# Tuning a minibinder against a Kutzneria PPE protein

The target is a PPE domain-containing protein from Kutzneria, possibly a single domain of it. Its binding site spans helices and loops, mixing nonpolar and polar side chains.

Target sequence: MPADVRWRGYTHQELYDAINSGPGAAASAHPAACWGGISGALHEISGDLSAAIGATAQHWHGAASDSALHGIAQLARWAADAHTSAESVRTSTEAQADYVMRARADMPMPVKAPDPGPSGWLGDLVSLFVGQIDAEIIESAQDAAATRAFEVMSTYETNTAANTASLRAFDPVPVVTGPVVPSQRGY

Starting 66-residue minibinder: MKNMSKKEYLELFLKRTKKAEKFWEFAQEMIEFMKKYNPENRLARPGDRKDYSKEYKKFFEKLLKD

Predicted starting complex, target first:
Amino acid sequence: MPADVRWRGYTHQELYDAINSGPGAAASAHPAACWGGISGALHEISGDLSAAIGATAQHWHGAASDSALHGIAQLARWAADAHTSAESVRTSTEAQADYVMRARADMPMPVKAPDPGPSGWLGDLVSLFVGQIDAEIIESAQDAAATRAFEVMSTYETNTAANTASLRAFDPVPVVTGPVVPSQRGY
Amino acid sequence: MKNMSKKEYLELFLKRTKKAEKFWEFAQEMIEFMKKYNPENRLARPGDRKDYSKEYKKFFEKLLKD
Repeated sequence: MPADVRWRGYTHQELYDAINSGPGAAASAHPAACWGGISGALHEISGDLSAAIGATAQHWHGAASDSALHGIAQLARWAADAHTSAESVRTSTEAQADYVMRARADMPMPVKAPDPGPSGWLGDLVSLFVGQIDAEIIESAQDAAATRAFEVMSTYETNTAANTASLRAFDPVPVVTGPVVPSQRGY
Repeated sequence: MKNMSKKEYLELFLKRTKKAEKFWEFAQEMIEFMKKYNPENRLARPGDRKDYSKEYKKFFEKLLKD
């Protein structure tokens, strides 16, 4: 279906320049590393809290202890889920860098008409000879390259849209100053 | 796993909760930025990605203060 209709409003040169402008794949390296660090920190939070639950359950008893342990367990579960979500965001960040890299690698160079060569009447003669021989070949090559450029842009657009749609909001950190069991909605 | 007092466990819990809340607030902002990079805007160029390195560095600096 006509993703290429959107891109056919641009020249091949415009698409080539657009895909090759901007920071490229390298701009994702630091953000991806940061999401990896955040993911690791959340994993450590979940592990620390799980270990504390085990140690606490051996030494503390009663309703107040049960309430505190339930709150700690809720935070540990949240941290484990958030760790998984942060890994997904890191993966999406790296995937987007890959899509830019692939689109740049796959974008064909625009096909140019032959250089006219030397100036003056001699250059004009050479240009006429070359142009007469290659005119249909050049036009056919230009059309093929432009068609490929539209396909590259369509693929990039589709991949980016899917990657963006995969991003999910994180659940809020649980509130643990209240009852062990989450309170009912409203009063 | 270490032997910790009840007070030490509560302090660990509160510290981890505070760190998680800072992470959550920033993550929501960054996810919304990533969604705004949607190519369905016909004027957006595929190579016109934003460089978020400064925003991430600022986030980490805030997180590490605690």

All structures and changes in binding come from computation, and none has been checked by experiment. Each mutant is compared with its parent, the best design so far.

## A20Q and R49H

Problem: The starting binder has no reliable pose, so the contacts of its helical Ala20 and loop Arg49 are unknown. What do A20Q and R49H do?

Solution: Predicted binding is weaker, and the parent stays. The pose remains uncertain, so contacts offer no explanation.

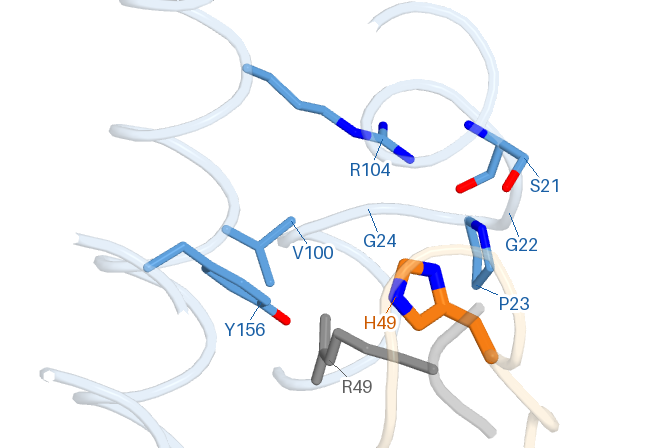
R49H near target Pro23, Val100 and Tyr156, with the old side chain gray, the new one orange and target residues blue. Dashes in these pictures mark polar contacts in a single prediction; the text goes by what most predictions agree on, which may be fewer bonds.

## Q28L and P39K

Problem: Binder Gln28 and Pro39 lie in helix 1, their partners unknown. How do Q28L and P39K fare?

Solution: The calculation disfavors the pair, which is dropped. Without a dependable pose, the cause is unclear.

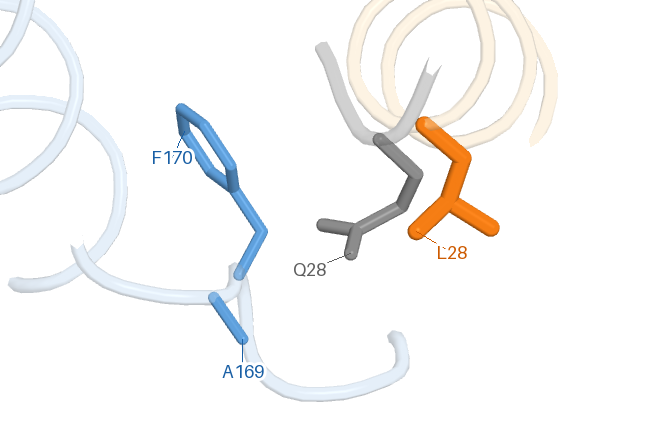
Q28L beside target Ala169 and Phe170.

## F23P and R45Y

Problem: F23P alters helix 1 and R45Y the loop, again without known contacts. What follows?

Solution: The mutant is predicted to bind more weakly and is discarded. Its placement is unresolved, though proline may disrupt the helix.

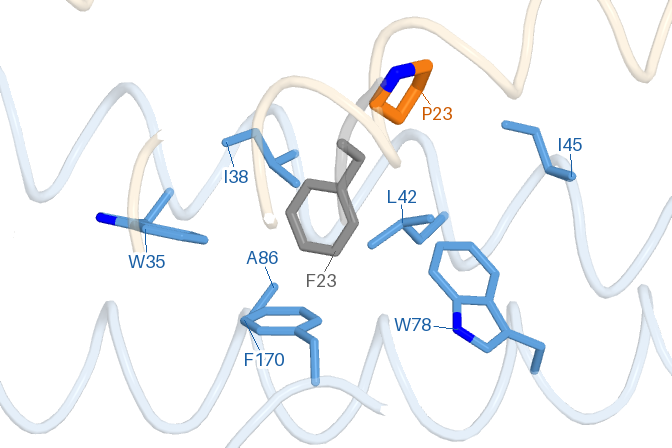
F23P among target Ile38, Leu42, Trp78 and Phe170.

## Q28N and P39S

Problem: Q28N shortens an amide side chain and P39S removes a proline, both in helix 1 of the still unplaced binder. What is the effect?

Solution: Predicted binding is stronger, making this the parent. A pose emerges in which binder Asn28 lies against target Ala169 and hydrogen-bonds to the Phe170 backbone. Binder Ser39 has no lasting partner but may ease helix formation, so either mutation could be responsible.

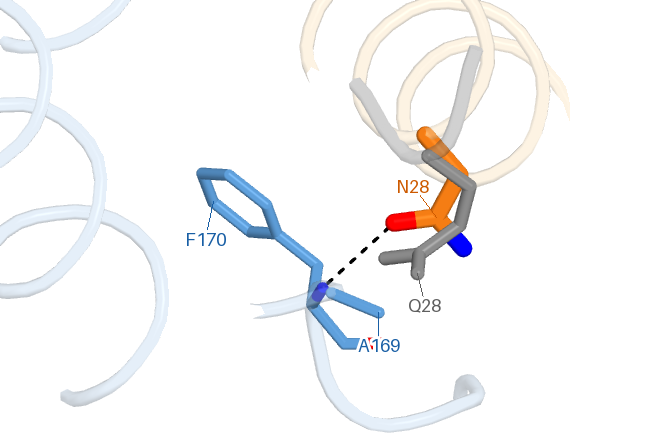
Q28N beside target Ala169 and Phe170.

## W24Y, F26L and S53V

Problem: Binder Trp24 covers target Phe170, Asp171 and Pro172, with hydrogen bonds to that loop's backbone. Binder Phe26 grazes target Ile38, and Ser53 in binder helix 2 grazes target Ala27. Do W24Y, F26L and S53V help?

Solution: The calculation favors them, and all carry forward. Tyr24 keeps the packing without the hydrogen bonds, Leu26 has no stable contact, and Val53 stays peripheral. Binder Phe59 gains target Trp35 and Ile38, so the benefit may be indirect.

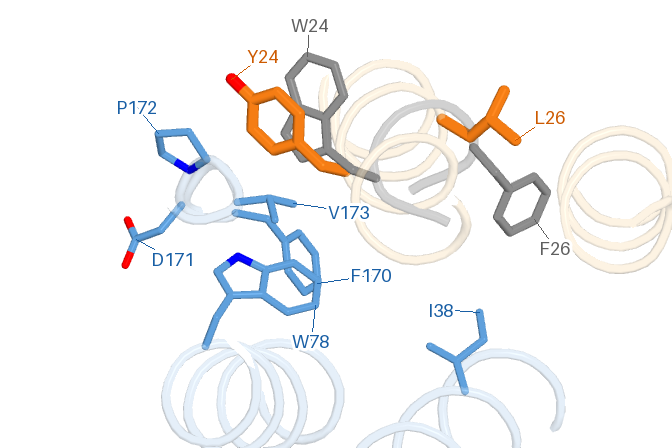
W24Y and F26L with target Ile38, Phe170, Asp171 and Pro172.

## K35R and R42K

Problem: Binder Lys35 meets target Thr164 and Leu167, hydrogen-bonding to the latter's backbone, while binder Arg42 brushes target Trp7. What comes of K35R and R42K?

Solution: Predicted binding is about the same, so the parent stays. Arg35 reproduces the old contacts. Lys42 forms a salt bridge with target Glu157 but nears target Arg6, and attraction and repulsion may cancel.

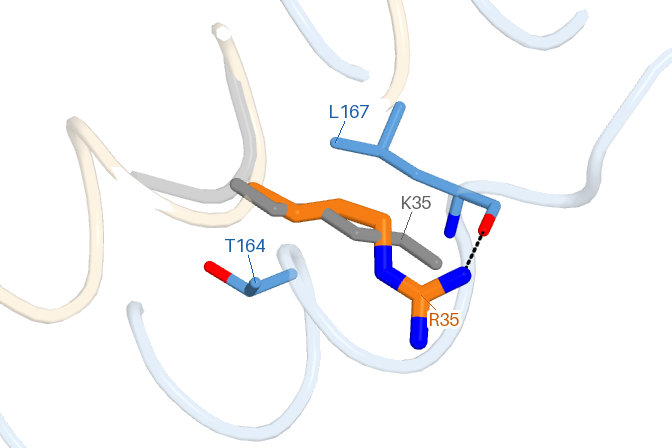
K35R against target Thr164 and Leu167.

## N3S and M34Y

Problem: Near the binder's N-terminus, Asn3 hydrogen-bonds to target His59; in helix 1, Met34 rests on target Val89 and Leu167. How do N3S and M34Y compare?

Solution: They are disfavored by the calculation and dropped. Tyr34 adds hydrogen bonds to target Ser92, Thr93 and Asn163, but Ser3 loses the His59 bond and binder Lys35 loses its bond to Leu167. The bulky ring may displace its neighbors.

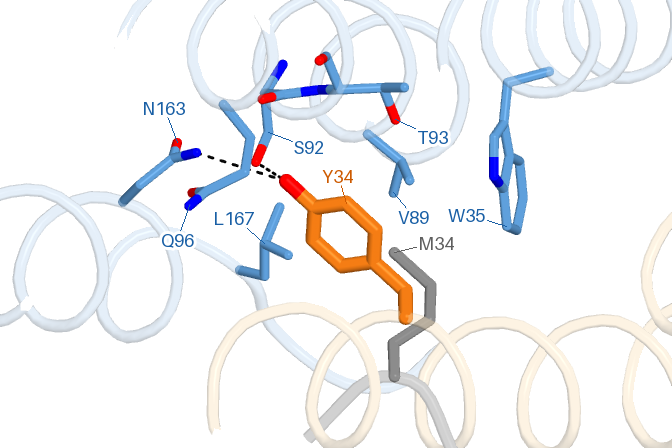
M34Y among target Ser92, Thr93, Asn163 and Leu167.

## Y24F, R42G and G47E

Problem: Binder Tyr24 covers target Phe170 through Pro172. In the binder's loop, Arg42 skims target Trp7 and Gly47 lacks a regular partner. What do Y24F, R42G and G47E change?

Solution: The calculation shows no clear preference, and the parent remains. Phe24 packs as tyrosine does, suggesting the hydroxyl is dispensable. Gly42 and Glu47 hardly engage the target.

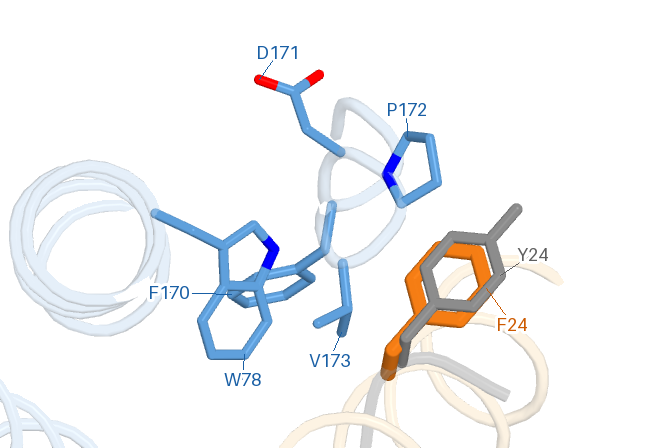
Y24F against target Phe170, Asp171 and Pro172.

## K6Q, P46I and Y56D

Problem: Binder Lys6 touches target Trp60, and binder Pro46 target Ala18. Binder Tyr56 sits on target Pro31 and Trp35, hydrogen-bonding to the latter. What happens with K6Q, P46I and Y56D?

Solution: Predicted binding hardly moves, and none is kept. Gln6 retains Trp60, Ile46 reaches target Trp7, Ile19 and Tyr156, and Asp56 loses Trp35. Better loop packing may offset the missing ring.

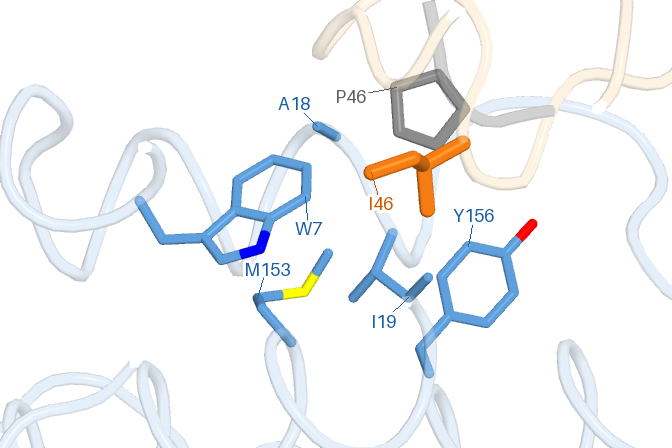
P46I among target Trp7, Ala18, Ile19 and Tyr156.

## E21Q and M34Q

Problem: Binder Glu21 leans on target Val173, and binder Met34 on target Val89 and Leu167. How does helix 1 take E21Q and M34Q?

Solution: This mutant is predicted to bind more tightly and becomes the parent. Gln21 only grazes Val173, and Gln34 keeps just Leu167. The gain may arise elsewhere, as binder Tyr9, Ala27 and Tyr56 pick up target Ile72, Trp35 and Cys34, respectively.

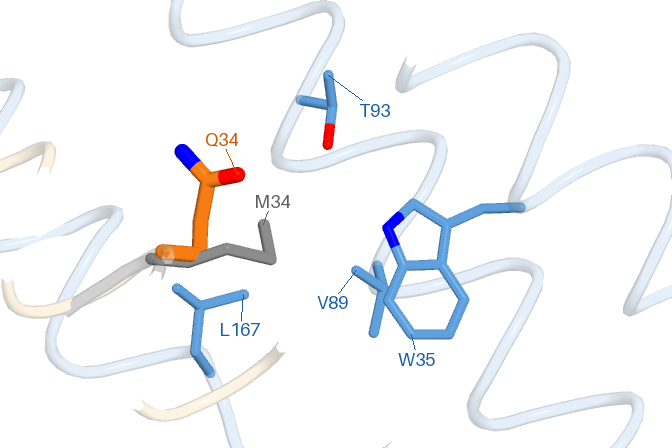
M34Q near target Val89 and Leu167.

## N3H and M30I

Problem: Binder Asn3 hydrogen-bonds to target His59, and binder Met30 lies against target Trp35. What results from N3H and M30I?

Solution: Predicted binding weakens, so the parent stands. His3 leaves His59. Ile30 still meets Trp35, but binder Tyr56 loses its hydrogen bond to that residue, perhaps because the branched isoleucine alters local packing.

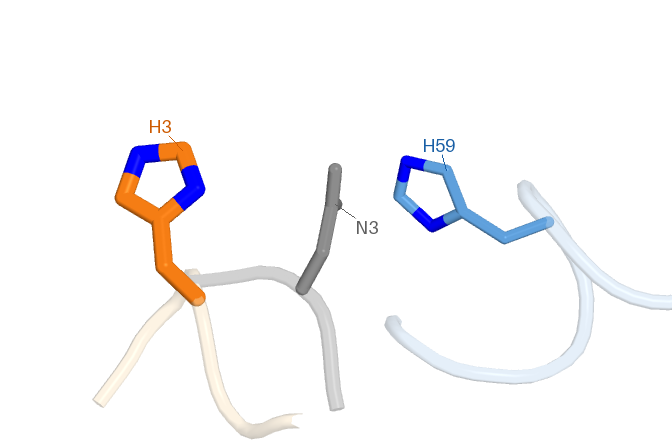
N3H beside target His59.

## Y37F, V53A and K57R

Problem: Binder Tyr37 brushes target Pro23, while Val53 and Lys57 in binder helix 2 contact target His30. How do Y37F, V53A and K57R fare?

Solution: The calculation disfavors the set, which is discarded. The binder shifts: Phe37 meets target Ala27, while Ala53 and Arg57 scarcely reach His30. Binder Tyr52 also loses target Pro31, so a loosened helix 2 may outweigh contacts gained elsewhere.

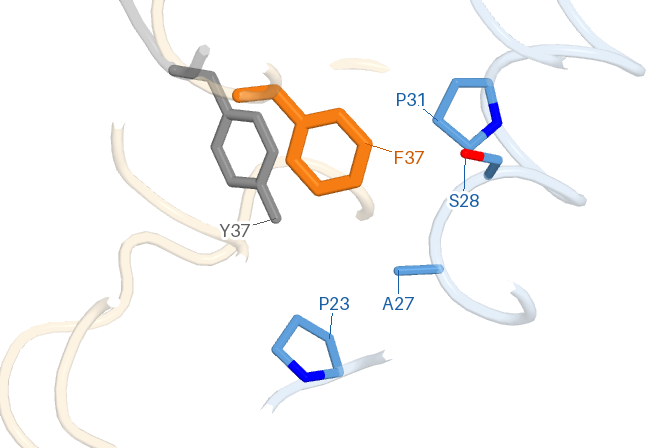
Y37F near target Pro23 and Ala27.

## P46A and F60L

Problem: In this parent, loop Pro46 has no consistent partner, and Phe60 in helix 2 touches target Cys34. What do P46A and F60L do?

Solution: Predicted binding is stronger, and both carry forward. Ala46 settles on target Gly24 and Val100, while Leu60 keeps Cys34. Binder Asn41 gains a hydrogen bond to target Tyr156, and binder Arg16 a salt bridge to target Asp48. Removing proline may let the loop fit better, although neither mutation is tested alone.

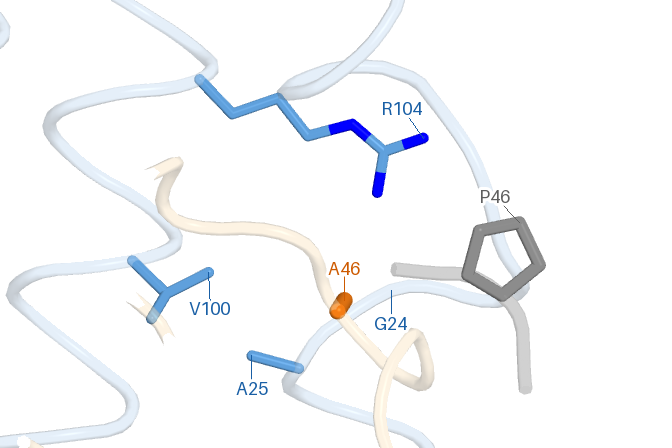
P46A near target Gly24 and Val100, with the old binder laid onto the new pose.

## M30H and N38L

Problem: Binder Met30 contacts target Trp35; binder Asn38 touches target Gln96 and hydrogen-bonds to Thr164. What is the effect of M30H and N38L in helix 1?

Solution: The mutant is predicted to bind far more weakly and is dropped. His30 still meets Trp35, but Leu38 sits among the target's polar Gln96, Thr160, Asn163 and Thr164 with a side chain unable to hydrogen-bond. The binder's Arg16 salt bridge also disappears. Both mutations may mismatch the polarity of their surroundings.

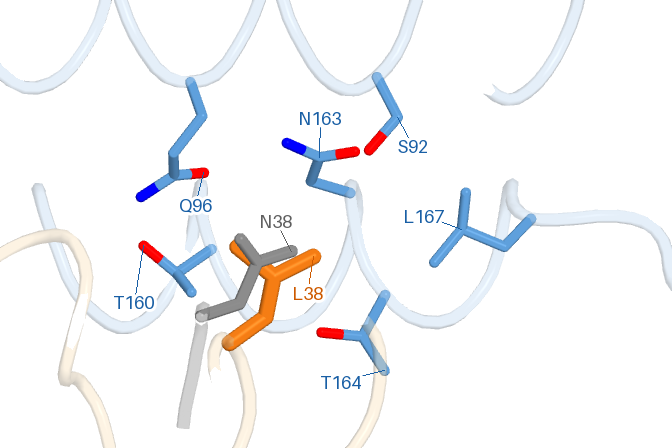
N38L among target Gln96, Thr160, Asn163 and Thr164.

## L10I and N38L

Problem: Binder Leu10 makes no persistent target contact, while Asn38 bonds to target Thr164. What if N38L comes with L10I?

Solution: Predicted binding is weaker, and the parent stays. Ile10 remains unengaged, Leu38 forfeits the hydrogen bond, and binder Phe23 loses target Trp78 and Phe170. Two losses cast suspicion on N38L, and the larger one suggests that M30H adds its own cost.

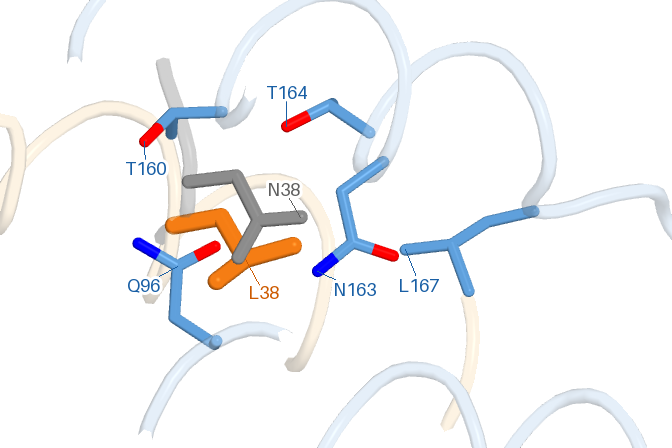
N38L beside target Gln96 and Thr164.

## T17F, F23L and Y24S

Problem: Binder Thr17 skims target Leu75 and Val173. Binder Phe23 nestles among target Ile38, Leu42, Trp78 and Phe170, and binder Tyr24 covers target Phe170 through Pro172. What follows from T17F, F23L and Y24S?

Solution: Predicted binding is essentially unchanged, and the parent is retained. Phe17 packs against Leu75 and Val173, Leu23 against target Ala41 and Leu42, and Ser24 against Trp78. The new ring may help compensate for those removed.

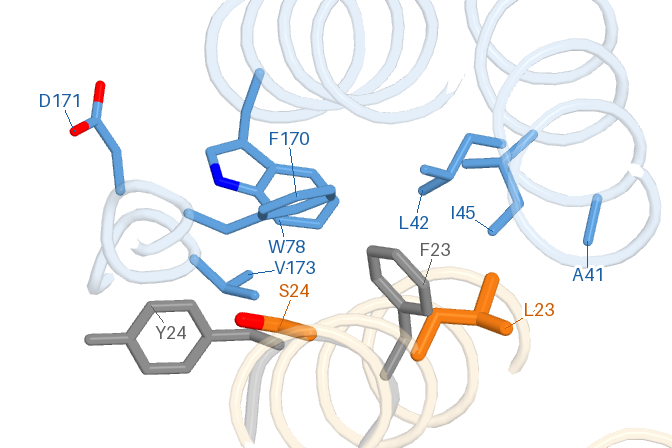
F23L and Y24S with target Ala41, Leu42, Trp78 and Phe170.

## The resulting design

The best design is the P46A and F60L mutant, which also carries E21Q, W24Y, F26L, Q28N, M34Q, P39S and S53V. It is predicted to bind far more tightly than the start, with a confidently modelled interface.

Final sequence: MKNMSKKEYLELFLKRTKKAQKFYELANEMIEFQKKYNSENRLARAGDRKDYVKEYKKFLEKLLKD

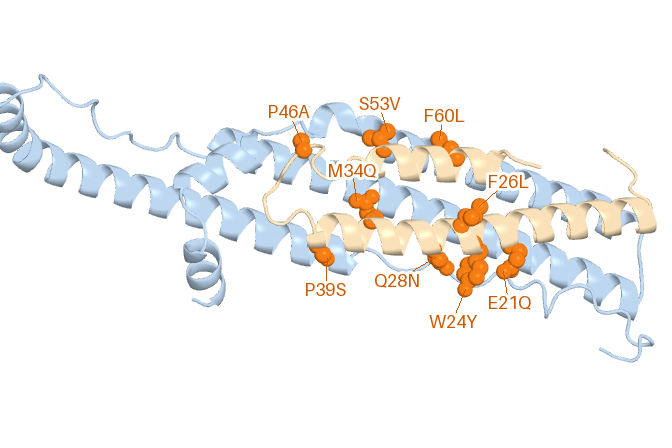
The final complex, with the target pale blue, the binder pale orange and side chains that differ from the start as orange spheres.

## What this target wants

The predictions favor a largely nonpolar face on binder helix 1. Its Tyr9 and Phe13 meet target Ile72, its Phe23 lies by target Trp78, and its Ala27, Met30 and Ile31 cover target Trp35. Tyrosine or phenylalanine at binder position 24 suits the target's Phe170 loop, although a mutant trading the rings at 23 and 24 for one at 17 does comparably. From helix 2, binder Tyr56 and Phe59 add aromatic packing on Trp35.

Around this core, the favored design uses polar partners: binder Asn28 and Lys35 for exposed target backbone, Asn38 for target Thr164, and Arg16 for target Asp48. A small alanine fits binder loop position 46.

The calculations argue against proline at binder position 23, tyrosine at 34, leucine at 38, replacing Asn3 or Met30, and loosening helix 2 from target His30. Each warning is tentative, because every mutant combines several mutations.